Biochemist: The target is the molecular chaperone Tir from Rodentibacter, possibly just one domain of it: MIKDTEFTINIKDITSILSKVEKELNVRFEKDESDYLLKINQIEESGILVSINQENAAVVFGAIIKIPDIELELINNFNAKSKLGFSVSWREDEKAIMSYYPVFLQGVSEYYVCQEMKRFIYGILSFISYLEDNGVILNEN

The binder is a nanobody, numbered sequentially along its chain, and it starts as: EVQLVESGGGVVQPGGSLRLSCVASRIIPGFNPMAWYRQTPGNQRDWLATIFGSRTKLYADSVKGRFTVSRDNAKNTVYLQMNSLRPEDTALYYCRDEDDGYWGQGTLVTVSS

Modelled complex:
Amino acid sequence: MIKDTEFTINIKDITSILSKVEKELNVRFEKDESDYLLKINQIEESGILVSINQENAAVVFGAIIKIPDIELELINNFNAKSKLGFSVSWREDEKAIMSYYPVFLQGVSEYYVCQEMKRFIYGILSFISYLEDNGVILNEN
Amino acid sequence: EVQLVESGGGVVQPGGSLRLSCVASRIIPGFNPMAWYRQTPGNQRDWLATIFGSRTKLYADSVKGRFTVSRDNAKNTVYLQMNSLRPEDTALYYCRDEDDGYWGQGTLVTVSS
Repeated sequence: MIKDTEFTINIKDITSILSKVEKELNVRFEKDESDYLLKINQIEESGILVSINQENAAVVFGAIIKIPDIELELINNFNAKSKLGFSVSWREDEKAIMSYYPVFLQGVSEYYVCQEMKRFIYGILSFISYLEDNGVILNEN
Repeated sequence: EVQLVESGGGVVQPGGSLRLSCVASRIIPGFNPMAWYRQTPGNQRDWLATIFGSRTKLYADSVKGRFTVSRDNAKNTVYLQMNSLRPEDTALYYCRDEDDGYWGQGTLVTVSS
């Protein structure tokens, strides 16, 4: 049985994890209170979010890709073939494709959270490229 | 189950250029991230660049501006164009399918005067 105290990450360790991911992927997060934002290719109002949820002792990886409309079959096809373990979905009320992936900090290592953050970032970048390769025009600024 | 074969390595003088190729044994979905790494003896493999689909790319600071990753999905091939080569670029270069974790055998690049 794994003891909680051996694999519990506190909130200050999330900043350390972010720094490691920034170095390993050569990306930069912008801090906004308890949220950290990675902007994607200047797509307006879009990006990858890392949020700390203190009430649930979790770090939440999120993504928002603003787009006026999308063919739902493209989203379903990506989700069906992806090996990432999380999905993307169309939110009509937000005019956005969104993803939500919580990682609960009890019983996990810093290494695990770091790997999950990298996997989420790579997964969202892969999804964006999939849209572009299928003729979807993402926001031009 | 996927074999990756790198080629294009060789000996080049400082300031020179080289283009590496990585051919996969089966068709890899165009959205799979494909990456290049390099390794010197006694060290871990260093990440250099990743291409996501046809346009989105990430580069390590050490190679940004000098190296360009690209892919040709019709040929099932990923490329690394290396310009302005330096002696510290001497290494064994590997490609990797980041979705499945498969590695190639590597191709040797030597930069020496």

Where do they meet?

Structural biologist: On a mostly helical surface. In the binder's CDR2 loop, Thr50, Phe52 and Leu58 cover target Tyr122, Leu125 and Val27, while Gly53 and Ser54 hydrogen-bond to target Ser129 and Asp133. From CDR1, Phe31 lies against target Phe78 and Tyr130, and from CDR3, Asp100 forms a salt bridge with target Lys83. The framework meets the target around Asn26. All the structures and outcomes here are predictions, and real binding may differ.

Biochemist: What does Phe52Gln/Leu58Met do to the binder?

Structural biologist: It makes it a far poorer predicted binder. Both original side chains rest on target Leu125, and the mutant cannot be placed reliably. Polar glutamine and flexible methionine may cover that hydrophobic patch less well.

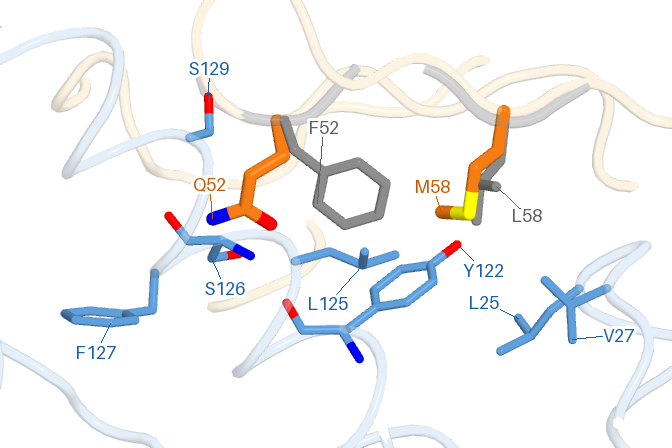
Phe52Gln/Leu58Met near target Val27, Tyr122 and Leu125, with old side chains gray, new ones orange and target residues blue. In every panel, a dashed line is a polar contact in that particular model; only those that persist from model to model count as bonds in the text.

Biochemist: And Gly53His/Arg55Phe?

Structural biologist: That scores far below the starting design. Binder Gly53 bonds through its backbone to target Ser129, and Arg55 grazes target Glu132. No dependable arrangement emerges with the two rings, perhaps because they crowd this turn.

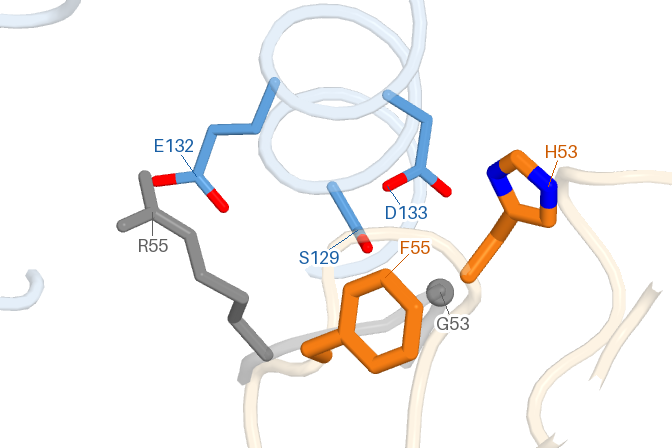
Gly53His/Arg55Phe beside target Ser129, Glu132 and Asp133.

Biochemist: How about Asn32Ser/Ser54Lys?

Structural biologist: Predicted affinity is about unchanged, so the start remains the running best. Binder position 32 has no lasting contact either way. Lysine gives up Ser54's hydrogen bond to target Asp133, and the contacts don't explain why that costs so little.

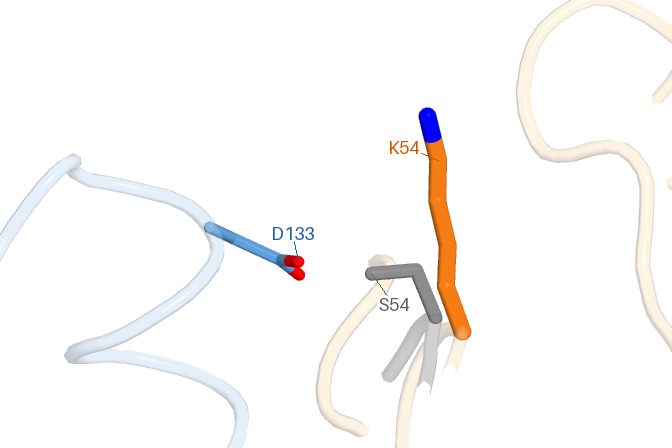
Ser54Lys beside target Asp133.

Biochemist: What happens with Gly30Val/Asp99Gly?

Structural biologist: Predicted affinity is lower. Binder Gly30 only brushes target Asp133, as Asp99 does target Lys83 and Leu84, and the mutant's placement is uncertain. Removing one glycine and adding another may alter the loops' shapes.

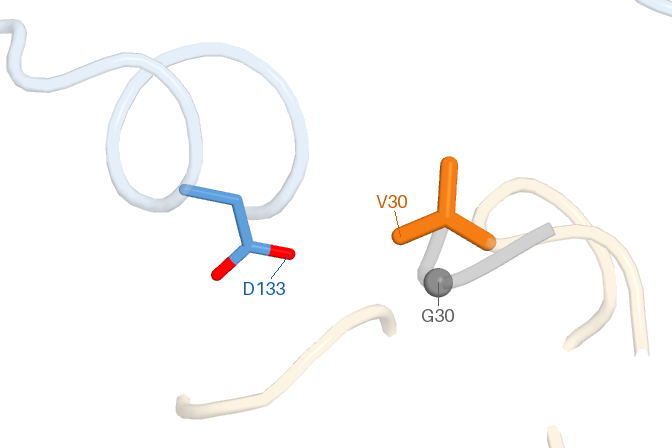
Gly30Val near target Asp133.

Biochemist: And Arg55Lys/Asp99Ser?

Structural biologist: This is a better predicted binder and becomes the running best. Both positions still touch the target only lightly. Elsewhere, binder Phe31 gains contact with target Lys81 and Ser82, and binder Ser54 adds a backbone hydrogen bond to target Asp133, so the benefit may be indirect.

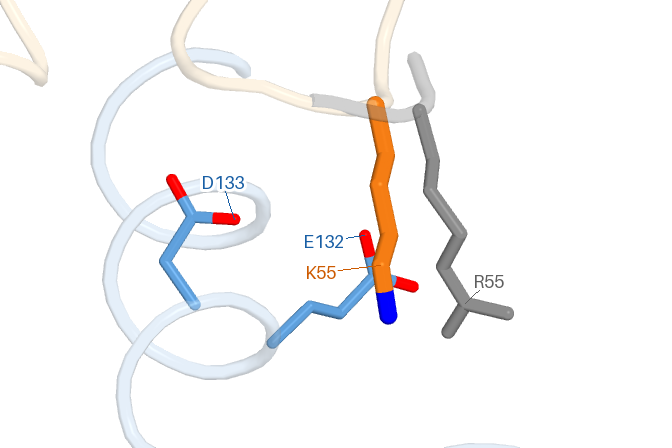
Arg55Lys near target Glu132 and Asp133.

Biochemist: From there, what about Ser54Lys/Ser99Asp?

Structural biologist: It scores far below the running best. Binder Ser54 holds target Asp133 by both backbone and side chain, Ser99 skims target Lys83, and the mutant has no trustworthy placement. Since Lys54 is tolerated in the earlier mutant, its cost may depend on its neighbours, or restoring Asp99 may contribute.

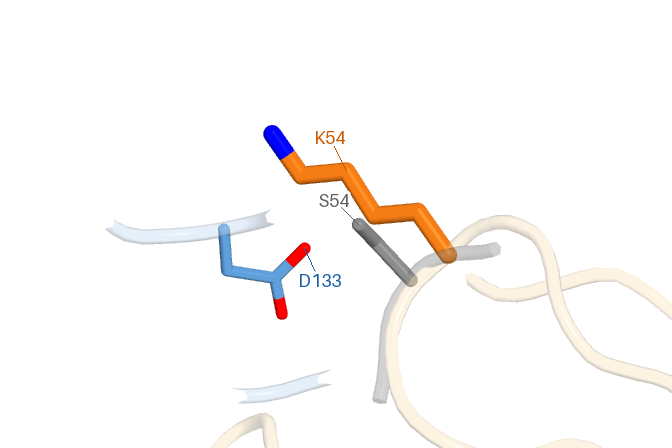
Ser54Lys next to target Asp133.

Biochemist: What does Pro33Asp/Tyr59Phe give?

Structural biologist: A much poorer predicted binder, with no clear way of docking. Binder Pro33 sits against target Leu84 and Tyr122, where a charge is probably unwelcome. Binder Tyr59 bonds to target Asn26 through its backbone, which phenylalanine could also do, so I suspect the proline change more.

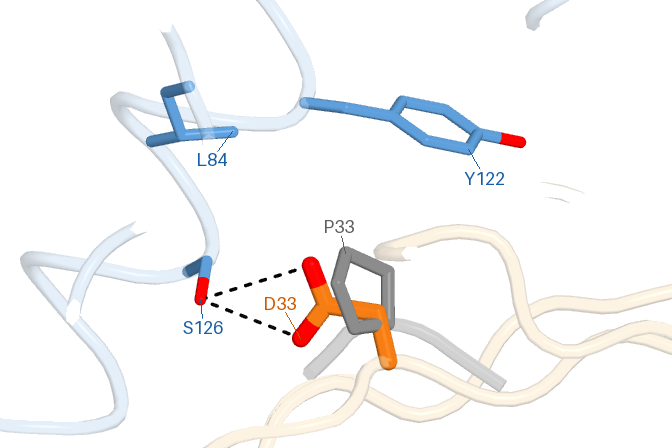
Pro33Asp beside target Leu84, Tyr122 and Ser126.

Biochemist: And Phe31Val/Lys57Ala?

Structural biologist: Predicted affinity is higher, and both changes carry forward. Valine keeps the ring's contacts with target Phe78, Lys81 and Tyr130 and the backbone bond to target Ser126, but drops target Ser82. Binder position 57 makes no stable contact before or after. Binder Pro33 also loses target Tyr122, and Gly53 its bond to target Ser129, so the contacts don't account for the gain.

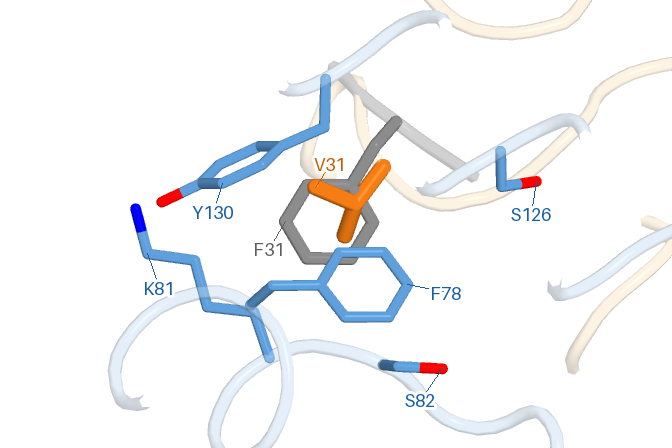
Phe31Val among target Phe78, Lys81 and Tyr130.

Biochemist: How does Thr56Ile/Ser99Gly fare?

Structural biologist: It scores above the running best and replaces it. Where threonine hardly reaches the target, isoleucine settles against target Ile128 and Ser129, plausibly burying more hydrophobic surface. Glycine eases off target Lys83. Binder Pro33 regains target Tyr122, and binder Lys55 adds a backbone bond to target Ser129 and a salt bridge to target Asp133. Either change could be responsible.

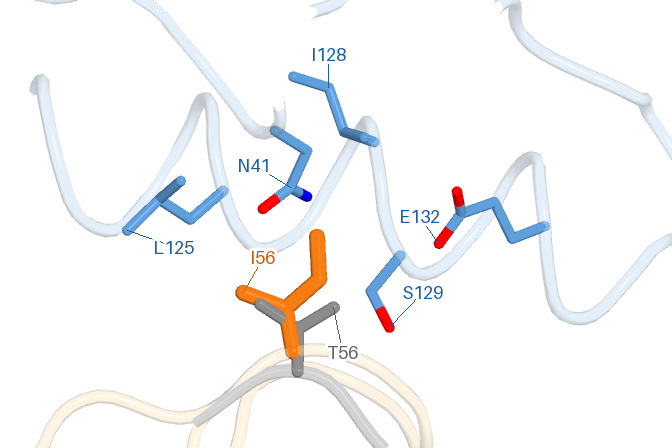
Thr56Ile near target Leu125, Ile128 and Ser129.

Biochemist: What about Val31Phe/Gly99Glu?

Structural biologist: That is a poorer predicted binder. The restored ring keeps target Lys81 but misses target Phe78 and Tyr130, suggesting that valine fits better in this background. Glutamate leans on target Lys83 without forming a salt bridge.

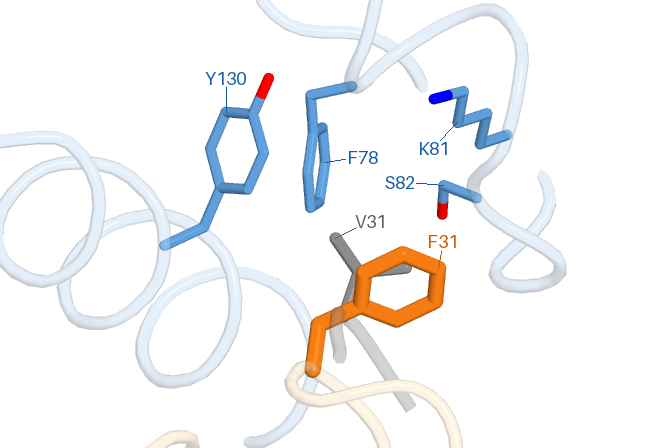
Val31Phe near target Phe78, Lys81 and Tyr130.

Biochemist: And Ser54Thr/Leu58Phe?

Structural biologist: Predicted affinity is far lower, and the mutant's contacts are uncertain. Binder Ser54 bonds to target Asp133, and Leu58 fits against target Val27 and Leu125. Both replacements keep similar chemistry but add bulk, for which there may be no room.

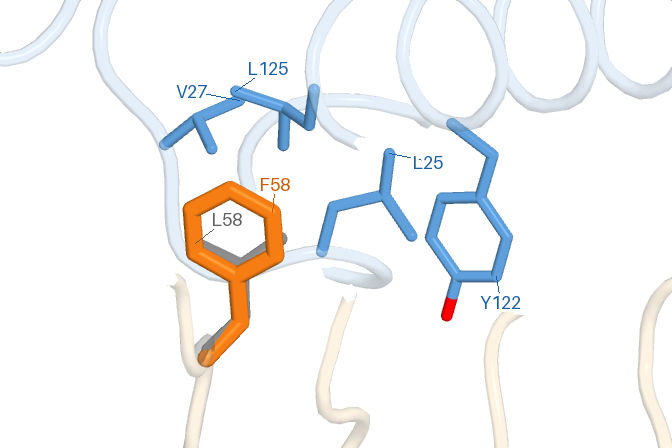
Leu58Phe beside target Leu25, Val27 and Leu125.

Biochemist: What comes of Asn32Ser/Gly99Asp?

Structural biologist: It scores below the running best. Binder position 32 still has no regular partner, while aspartate presses on target Lys83, which glycine only grazes. Every mutant that puts an acid back at 99 falls behind, though always alongside another change.

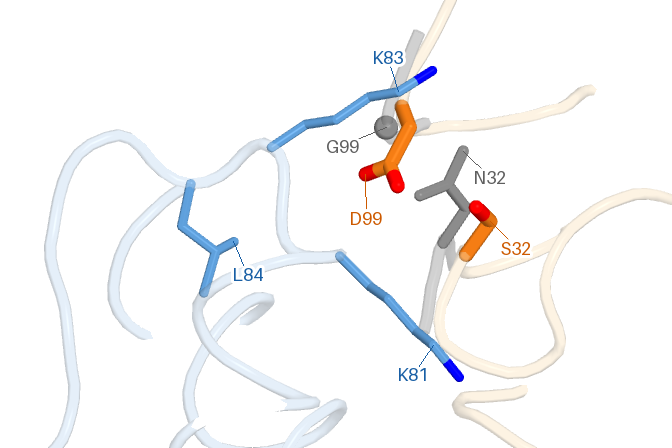
Asn32Ser/Gly99Asp near target Lys81, Lys83 and Leu84.

Biochemist: And Asn32Ser/Phe52Leu?

Structural biologist: It is a far poorer predicted binder, without a reliable placement. Binder Phe52 spans target Tyr122, Leu125 and Ser126. Leucine is hydrophobic too, but probably cannot replace the ring's broad, flat face.

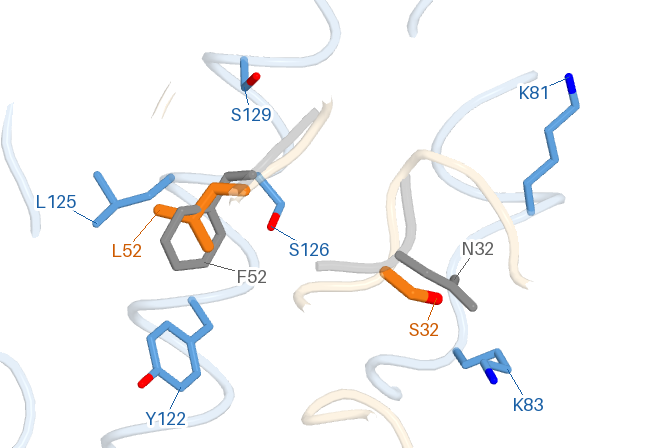
Asn32Ser/Phe52Leu with target Tyr122, Leu125 and Ser126.

Biochemist: How about Ser54Gly/Ile56Val?

Structural biologist: That scores far below the running best. Glycine makes backbone bonds to target Ser129 and Asp133 but lacks serine's hydroxyl, and binder Lys55 loses its salt bridge. The shorter valine keeps target Ser129 but no longer reaches Ile128. These losses seem to outweigh a new contact between binder Trp47 and target Asn26.

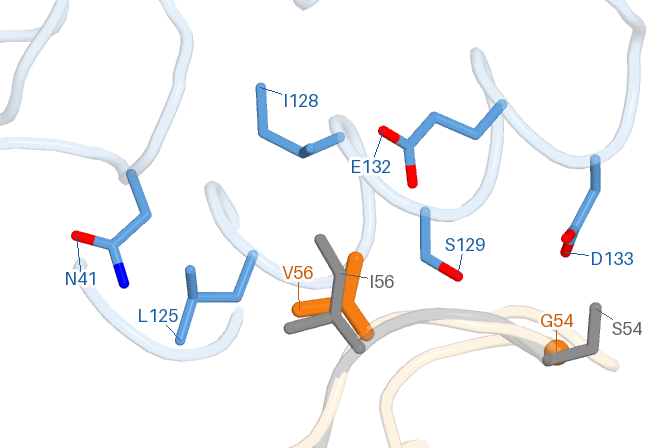
Ser54Gly/Ile56Val beside target Ile128, Ser129 and Asp133.

Biochemist: What does Asn32Gly/Ile56Val do?

Structural biologist: Predicted affinity is much lower, with no convincing docked structure. Trimming binder Ile56 may again cost the contact with target Ile128. Binder Asn32 has no steady contact to lose, but glycine could loosen its loop.

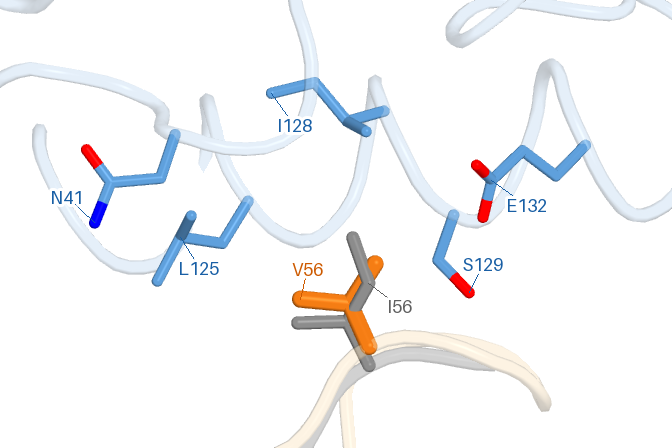
Ile56Val near target Leu125, Ile128 and Ser129.

Biochemist: And Pro33Asn/Phe52Ile?

Structural biologist: This mutant is a much poorer predicted binder, and where it sits is unclear. Both original residues lie against target Tyr122. A polar amide and a branched aliphatic chain presumably match that aromatic ring less well.

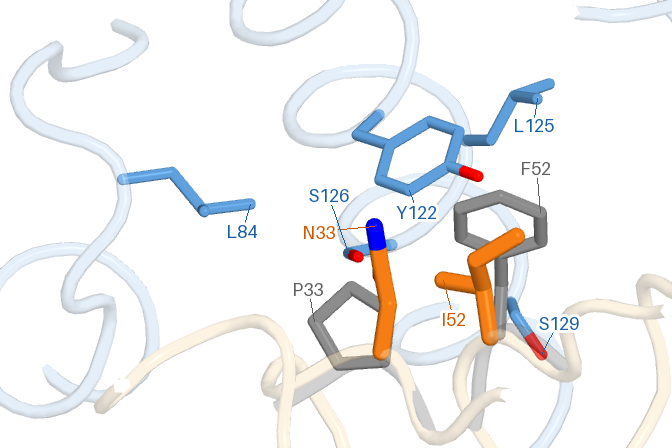
Pro33Asn/Phe52Ile around target Leu84, Tyr122 and Leu125.

Biochemist: What about Gly53Ser/Glu98Ile?

Structural biologist: It scores far below the running best, and the nanobody docks differently. Binder Gly53 lies lightly by target Ser129 and Asp133, and Glu98 against target Tyr122, whereas their replacements meet target Leu49 and Arg91, respectively. The original fit may not accommodate one or both new side chains.

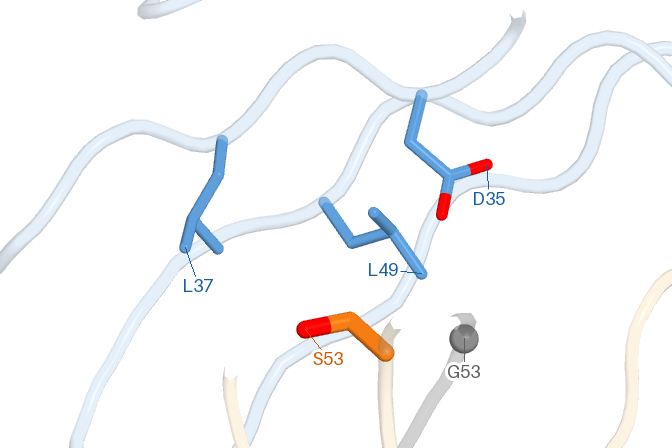
Gly53Ser with target Asp35, Leu37 and Leu49.

Biochemist: Which design is best overall?

Structural biologist: The one carrying Phe31Val/Arg55Lys/Thr56Ile/Lys57Ala/Asp99Gly. Its predicted affinity is far higher than the start's, and its interface is modelled with confidence. Its sequence is: EVQLVESGGGVVQPGGSLRLSCVASRIIPGVNPMAWYRQTPGNQRDWLATIFGSKIALYADSVKGRFTVSRDNAKNTVYLQMNSLRPEDTALYYCRDEGDGYWGQGTLVTVSS

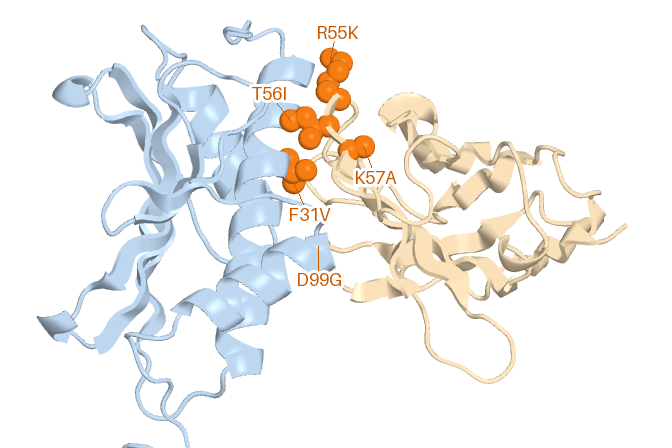
The final complex, with the target pale blue, the binder pale orange and side chains that differ from the start as orange spheres.

Biochemist: So what does this target want from a binder?

Structural biologist: The changes come in pairs, so preferences at single positions are inferences. The predictions favor closely fitted hydrophobic groups along the target helix bearing Tyr122, Leu125 and Ile128: in the binder, proline at 33, an aromatic ring at 52, isoleucine at 56 and leucine at 58. A compact valine at 31 suits target Phe78 and Tyr130.

Around that core, they favor binder Ser54 and Lys55 as polar partners for target Asp133, glycine at 53, and a small, uncharged residue at 99. The best design also keeps binder Thr50 and Glu98 on target Tyr122, binder Asp100 paired with target Lys83, and binder Trp47, Tyr59 and Asp61 along target Glu24 to Asn26. They disfavor making the core polar, trimming binder positions 52 or 56, adding bulk at 53 or 58, and placing an acid at 99 just because a target lysine is nearby.